# A nanobody against a Kre9/Knh1-like protein from Postia placenta

A tyrosine on a short helix, next to a second tyrosine, stands out at this site: the starting nanobody reaches it with all three of its binding loops, CDR1, CDR2 and CDR3. The target is the yeast cell wall synthesis Kre9/Knh1-like N-terminal domain-containing protein of Postia placenta.

Target sequence: MLATATLVTPLVSASGMTVNLTTPTVWMRGTNVNETWSSGVGPYNSGLFSLLLVNTNDTEVTQYTLATNVPAYYDIIHFTVPTDVPVSSNYTLQAVNLTNYEDIYDQSGTFSID

Starting nanobody: QVQLQESGGGLVQAGGSLRLSCAASGQTLSLYDFGWFRQAPGKEREFVALIISSDGRTYYADSVQGRFTISRDNAETTVYLQMNSLKPEDTAVYYCAAFLKYSGEPVNIYVYWGQGTQVTVSS

Predicted complex (target, then binder):
Amino acid sequence: MLATATLVTPLVSASGMTVNLTTPTVWMRGTNVNETWSSGVGPYNSGLFSLLLVNTNDTEVTQYTLATNVPAYYDIIHFTVPTDVPVSSNYTLQAVNLTNYEDIYDQSGTFSID
Amino acid sequence: QVQLQESGGGLVQAGGSLRLSCAASGQTLSLYDFGWFRQAPGKEREFVALIISSDGRTYYADSVQGRFTISRDNAETTVYLQMNSLKPEDTAVYYCAAFLKYSGEPVNIYVYWGQGTQVTVSS
Repeated sequence: MLATATLVTPLVSASGMTVNLTTPTVWMRGTNVNETWSSGVGPYNSGLFSLLLVNTNDTEVTQYTLATNVPAYYDIIHFTVPTDVPVSSNYTLQAVNLTNYEDIYDQSGTFSID
Repeated sequence: QVQLQESGGGLVQAGGSLRLSCAASGQTLSLYDFGWFRQAPGKEREFVALIISSDGRTYYADSVQGRFTISRDNAETTVYLQMNSLKPEDTAVYYCAAFLKYSGEPVNIYVYWGQGTQVTVSS
């Protein structure tokens, strides 16, 4: 019996964007690094995001702002790893709404800063 | 620093065209990328178009793709937005933006905004 497929064409959200952050391997405090991502059409209108560094331990979540007003279509940003962050293996990156950091567009996997 | 002044806004009928201009002044303009954003009353400012100074690549919001074109003049002091096939939904204040892609310490992308120009598309 041949299967009959129903073709559904999703509507792409107009004027939105997506960001898909690359997960760093290991960063060293005080060194120059880059962060890359891919971008495209998605649900977020502004085309700009803030890049956060988030440290999660067993009891607390601490966030550090790495950059603001980042155009999503840049696909790369260069910066120096902050020296005032603790050594940890529980860091992630988040791309968030410029005015509401609880509105997370994307989050990287976990990585280490030594 | 960069200073930005938009011009070319106005009232146009649906299906019509307008060209916006953004005059940029300041030193080292080659370090800046430029974009157009728009804001209708009661809405968030939204991305329209971006042009990358290093290679001239352009990006557009899906809602304007194929209708709008961002460009720069040969002197790289004026950024344009050619808007064709205008719809009432394109009615907004349009802002020119300049992004300093400077890898400073700590990392900052500095954004400079013009004062905006009104575009009104009547049906």

Nothing here is measured; all structures and binding outcomes are computed. Residues are numbered sequentially along each chain, without an antibody numbering scheme. Every swap is made in the binder, and each design is compared with the incumbent, the best design so far.

## CDR1 and CDR3 along the helix and strands

Does the binder attach to the target better after D33N?

Prediction: No, it attaches far less well. Binder D33, in CDR1, rests against target Y74 and hydrogen-bonds to it, whereas the variant has no reliably modelled pose. Asparagine is nearly the same size but neutral, which suggests that the charged carboxylate matters as a partner for the tyrosine.

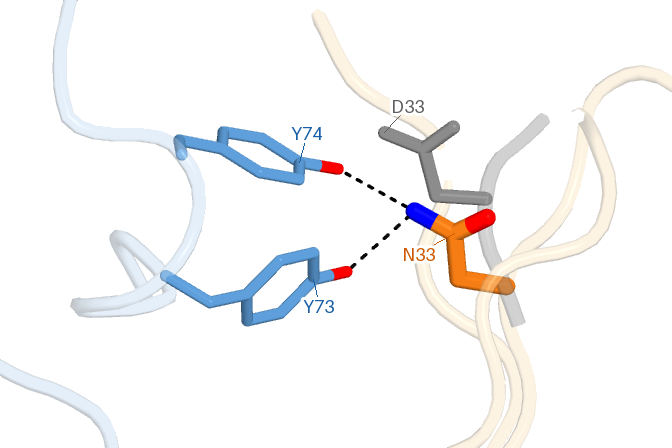
D33N beside target Y73 and Y74, with the old side chain in gray, the new one in orange and target residues in blue. Here and below, any dashes link polar atoms that lie close in one sampled model; the description keeps to bonds found in a majority of the models.

Does the I109Y variant retain less affinity than the incumbent?

Prediction: Yes, it retains less. Binder I109, in CDR3, lies against target V70, P71 and Y74. Tyrosine keeps these neighbors and adds hydrogen bonds through its backbone to target T68 and N69, while binder N108 also bonds to N69. The added contacts do not explain the loss.

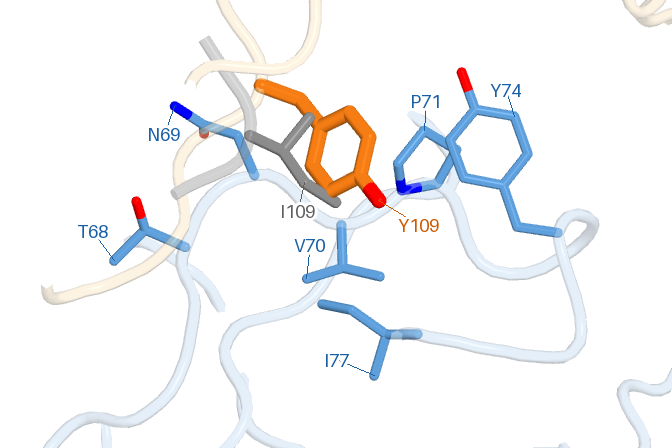
I109Y with target T68, N69, V70, P71, Y74 and I77.

If I introduce Y102R/G104N/P106Y, does binding go down?

Prediction: No, it goes up, and this design becomes the incumbent. None of the original residues touches the target steadily, nor does the new R102. Binder N104 now pairs its backbone with that of target T80, and binder Y106 lies against target T65, L66, P82 and D84, hydrogen-bonding to the last. Binder E105 also reaches target P82 and T83. The wider CDR3 footprint probably helps, though no single swap can take the credit.

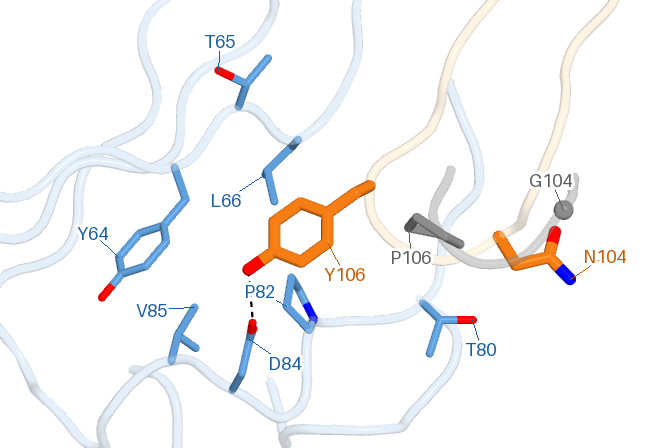
P106Y and G104N among target residues including T65, L66, T80, P82 and D84.

## CDR1 and CDR2 at the tyrosine pair

What is the verdict on D33Y: tighter, looser or the same binding?

Prediction: Much looser. The aspartate that bonds to target Y74 gives way to a large neutral ring, and the binder can no longer be placed with confidence. As with asparagine, losing the carboxylate is a likely cause, perhaps compounded here by bulk.

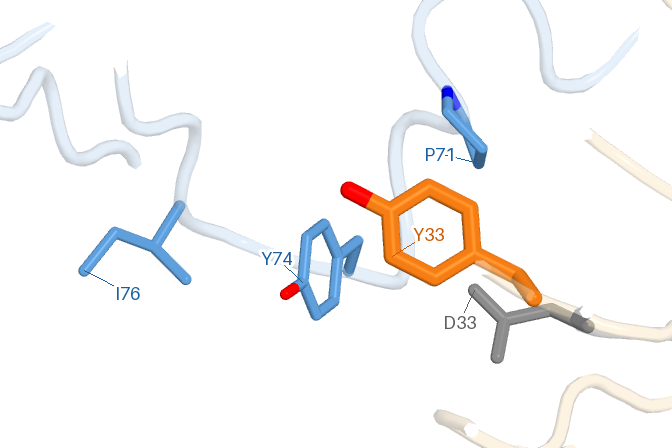
D33Y with target P71, Y74 and I76.

Consider Y59P. Does it raise, lower or preserve binding?

Prediction: It raises binding, and the swap is carried forward. Tyrosine and proline both touch target Y73 from this CDR2 position. The difference appears at binder R57, which gains hydrogen bonds to the backbone of target Y73 and Y74 and a salt bridge with target D75. The smaller, more rigid proline may make room for the arginine or shape the loop to present it.

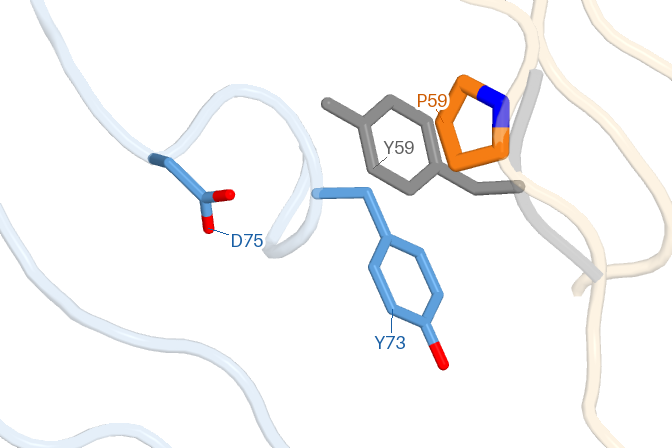
Y59P with target Y73 and D75.

## CDR3 and its neighbors around target P71

Does I109N make the binder attach better than before?

Prediction: No, it attaches much less well. In the incumbent, binder I109 touches target N69 and V70 and forms a backbone hydrogen bond to N69. Asparagine merely rests against N69, the pose shifts, and binder E105 loses contacts with target T80, P82 and T83. A hydrophobic side chain here seems to help seat the loop.

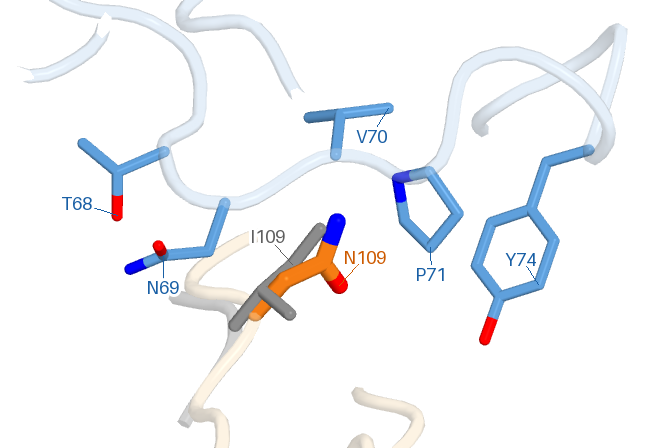
I109N with target T68, N69, V70, P71 and Y74.

Does the I109F variant have less affinity than the incumbent?

Prediction: Yes, it has less. Phenylalanine keeps the isoleucine's contacts, pairs its backbone with target T68 and reaches target P71, Y74 and I77. Elsewhere, binder E105 and V107 lose their packing against target T80 and F79, respectively. Taken with the tyrosine and asparagine results, this suggests that the position suits a hydrophobic residue smaller than an aromatic one.

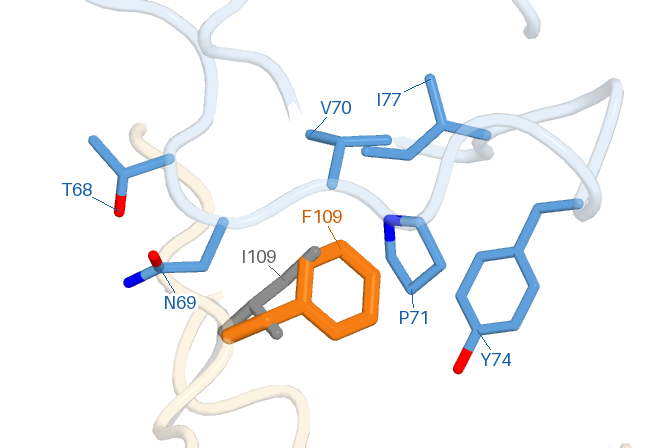
I109F with target T68, N69, V70, P71, Y74 and I77.

If I make D33P/F99T/Y106F, does binding fall?

Prediction: Yes, it drops sharply, and no dependable pose emerges. In the incumbent, binder D33 bonds to target Y74, binder F99 covers target L48 and P71, and binder Y106 bonds to target D84. The swaps remove a carboxylate, an aromatic ring and a hydroxyl together. Earlier designs make the loss of D33 a suspect, but the effects cannot be separated.

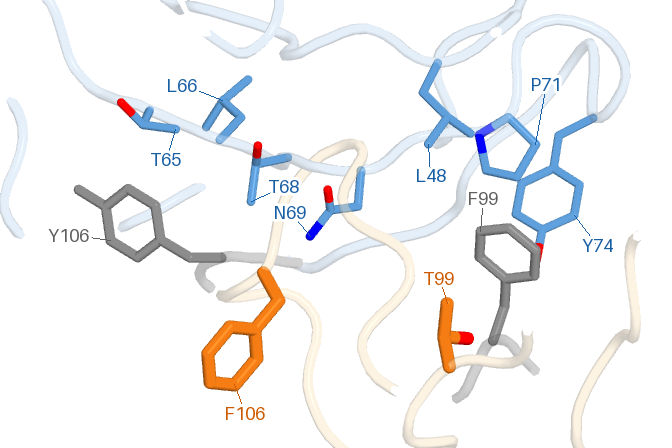
Y106F and F99T, with the variant laid onto the earlier design's pose, near target residues including L48, T65, L66 and P71.

## The loops near target D75 and D84

Is binding tighter, looser or the same with R57W?

Prediction: Far looser. Binder R57 bonds to the backbone of target Y73 and Y74 and pairs with the negative charge of target D75. Tryptophan only grazes Y73, and binder E105 also loses its packing against target T80. A rigid neutral ring probably cannot replace arginine's combination of reach, hydrogen-bond donors and positive charge.

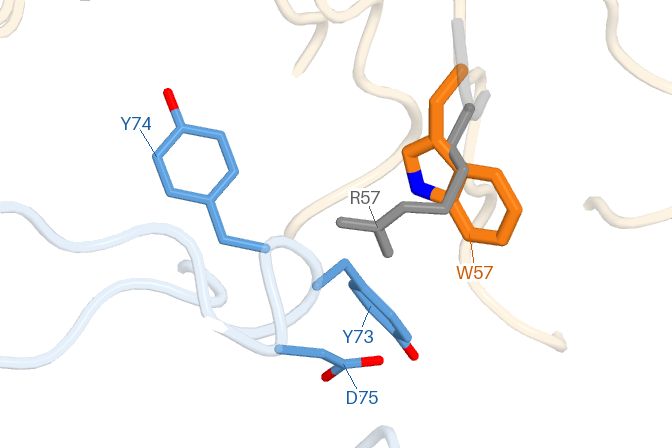
R57W with target Y73, Y74 and D75.

Take Y106D. Does it raise, lower or preserve binding?

Prediction: It raises binding, giving a new incumbent. Aspartate has no lasting target contact, so the tyrosine's contacts with target T65, L66, P82 and D84 disappear. Instead, binder K101 meets target I77, and binder N104 settles against target H78 and F79. Binder E105 leaves target P82 and T83 and escapes the like charge of target D84. The gain may come from this closer fit along the strand and the relief of repulsion.

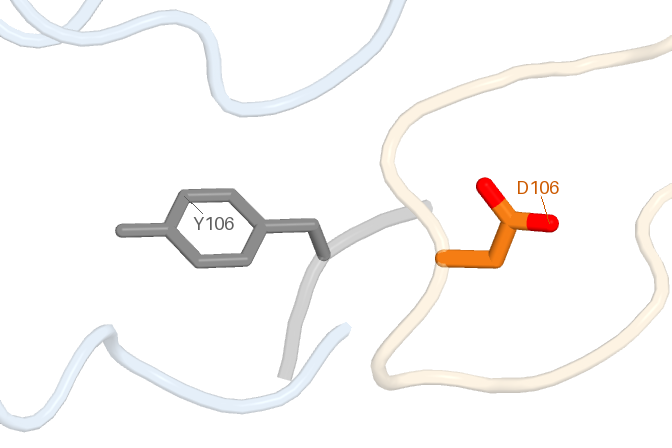
Y106D, with the old binder laid onto the new pose and no target residue close enough to be drawn.

Does the binder attach better with R57Y?

Prediction: No, it attaches far less well. Tyrosine just brushes target Y73 and D75, without the arginine's salt bridge or its hydrogen bonds to the target backbone. The result echoes tryptophan and supports the inference that this spot favors a long, positively charged donor.

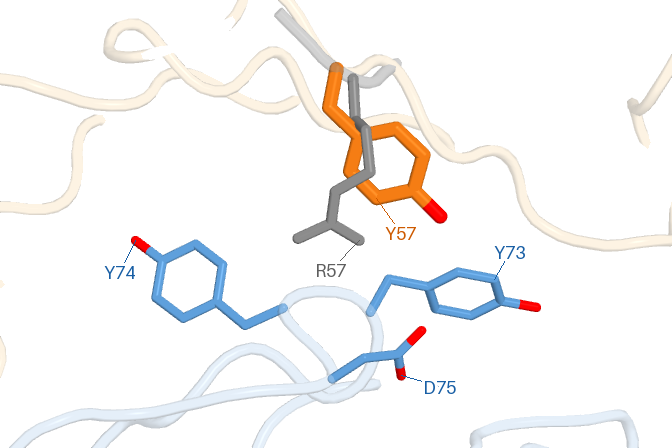
R57Y with target Y73, Y74 and D75.

## The side chains surrounding target Y74

Does the L50F variant keep less affinity than the incumbent?

Prediction: Yes, it keeps less. Binder L50, in CDR2, sits against target Y74. Phenylalanine preserves that contact and extends to target P71, so the contacts alone do not account for the decline. The larger ring may crowd a space that leucine already fills well.

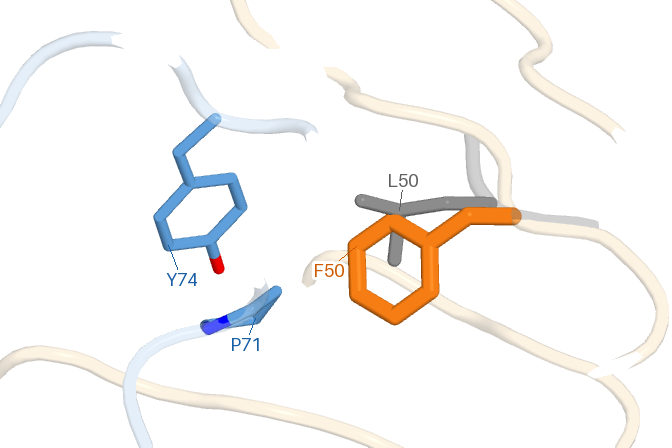
L50F with target P71 and Y74.

If I introduce D33Q, does binding go down?

Prediction: Yes, it drops steeply. Glutamine still touches target Y74 and hydrogen-bonds to it, as aspartate does. Binder F47 gains target S46, but binder D62, K101 and N104 lose target V41, I77 and H78, respectively. A hydrogen bond alone is apparently not enough: every substitution at position 33 is consistent with a need for a short, negatively charged side chain.

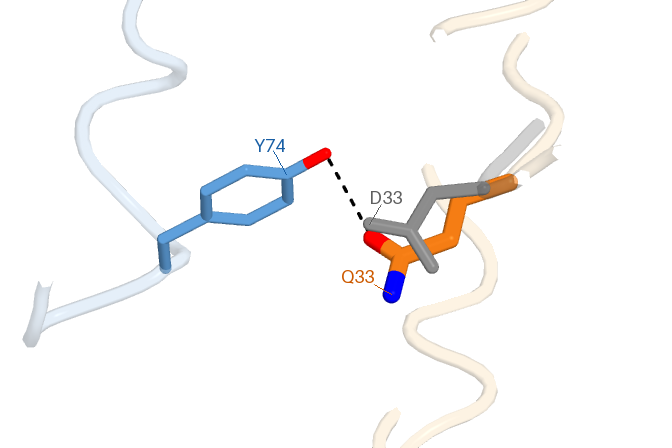
D33Q with target Y74.

What is the verdict on L50Y: tighter, looser or unchanged?

Prediction: Much looser. Like phenylalanine, tyrosine adds target P71 to the leucine's contact with target Y74. Binder F47 gains target G47 and binder V107 gains target A67 and F79, but binder K101 and N104 lose their packing along target I77, H78 and F79. Both rings may be too bulky here, and accommodating a polar hydroxyl could add to the cost.

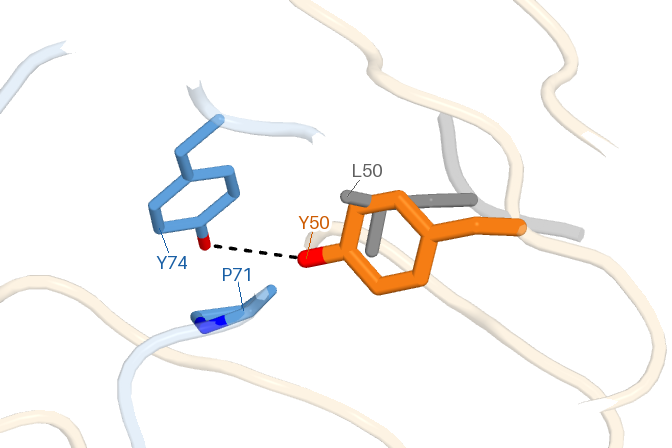
L50Y with target P71 and Y74.

## CDR2 and CDR3 across the site

Consider I52S/F99L/E105M. Is binding raised, lowered or preserved?

Prediction: It is greatly lowered, and the variant's pose is uncertain. In the incumbent, binder I52 touches target Y74, binder F99 covers target L48 and P71, and binder E105 hydrogen-bonds to target T80. The swaps shrink two hydrophobic side chains and replace an acid with a nonpolar residue, and any of them could contribute.

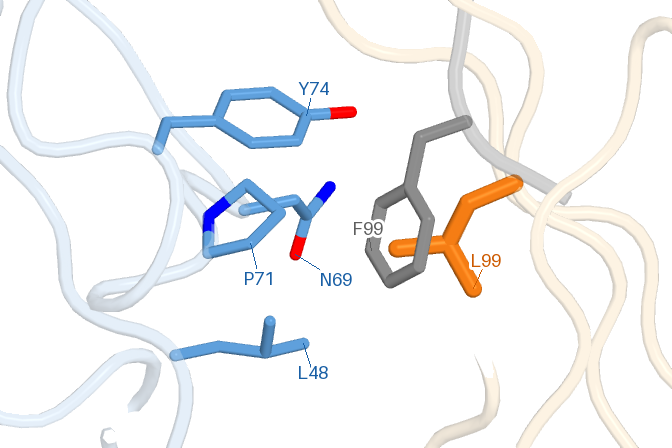
F99L with target L48, N69, P71 and Y74.

Does the binder attach better after P59Y/N108D/V111I?

Prediction: No, it attaches much less well. Binder positions 59 and 111 still touch target Y73 and N69, respectively, but binder D108 lacks the asparagine's hydrogen bond to target T68. Binder D33 no longer lies snugly against target Y74, and binder R57 loses its bonds to the target backbone. That last change fits the idea that proline positions the arginine, although this design isolates none of its swaps.

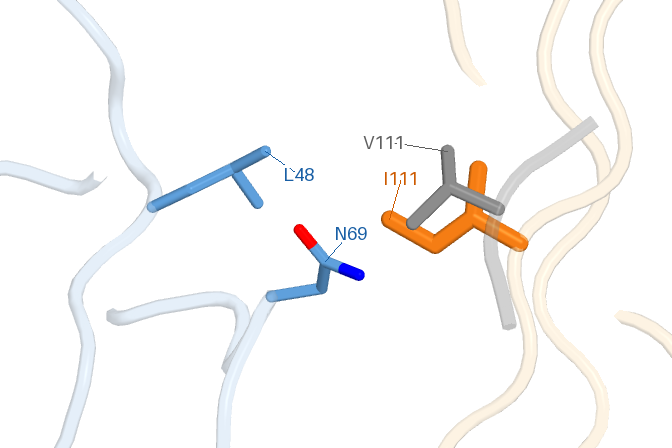
V111I with target L48 and N69.

## The whole interface

The best design overall is the incumbent established by Y106D. It carries Y59P/Y102R/G104N/P106D relative to the start, is predicted to bind far better, and has a confidently modelled interface.

Final sequence: QVQLQESGGGLVQAGGSLRLSCAASGQTLSLYDFGWFRQAPGKEREFVALIISSDGRTPYADSVQGRFTISRDNAETTVYLQMNSLKPEDTAVYYCAAFLKRSNEDVNIYVYWGQGTQVTVSS

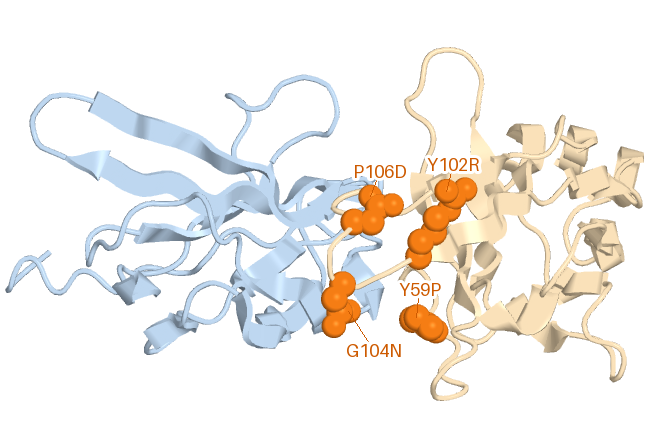
The whole final complex, with the target in pale blue, the binder in pale orange and side chains that differ from the start as orange spheres.

What does this target want from a binder?

Around target Y73, Y74 and D75, the predictions favor a short acid at binder position 33, arginine at 57 and proline at 59. Leucine is preferred to an aromatic residue at 50, and binder I52 supplies further aliphatic contact with target Y74.

Along the target's strands, they favor a CDR3 that pairs backbone to backbone, with binder N104 at target T80 and binder V107 and I109 at target T68. Isoleucine is the best of the residues tried at 109, and aspartate beats tyrosine at 106 despite having no steady contact. Binder I52, F99, E105, N108 and V111 change only in combinations, so their individual importance remains uncertain. The framework contacts, including binder F37 with target L48 and binder F47 with target N45 and Y73, are untested.

The predictions argue against neutral replacements for binder D33, aromatic rings at 50, 57 or 109, and a small polar residue at 109. They also caution against judging a swap by the contacts it adds, since a larger side chain can touch more of the target while predicted binding falls.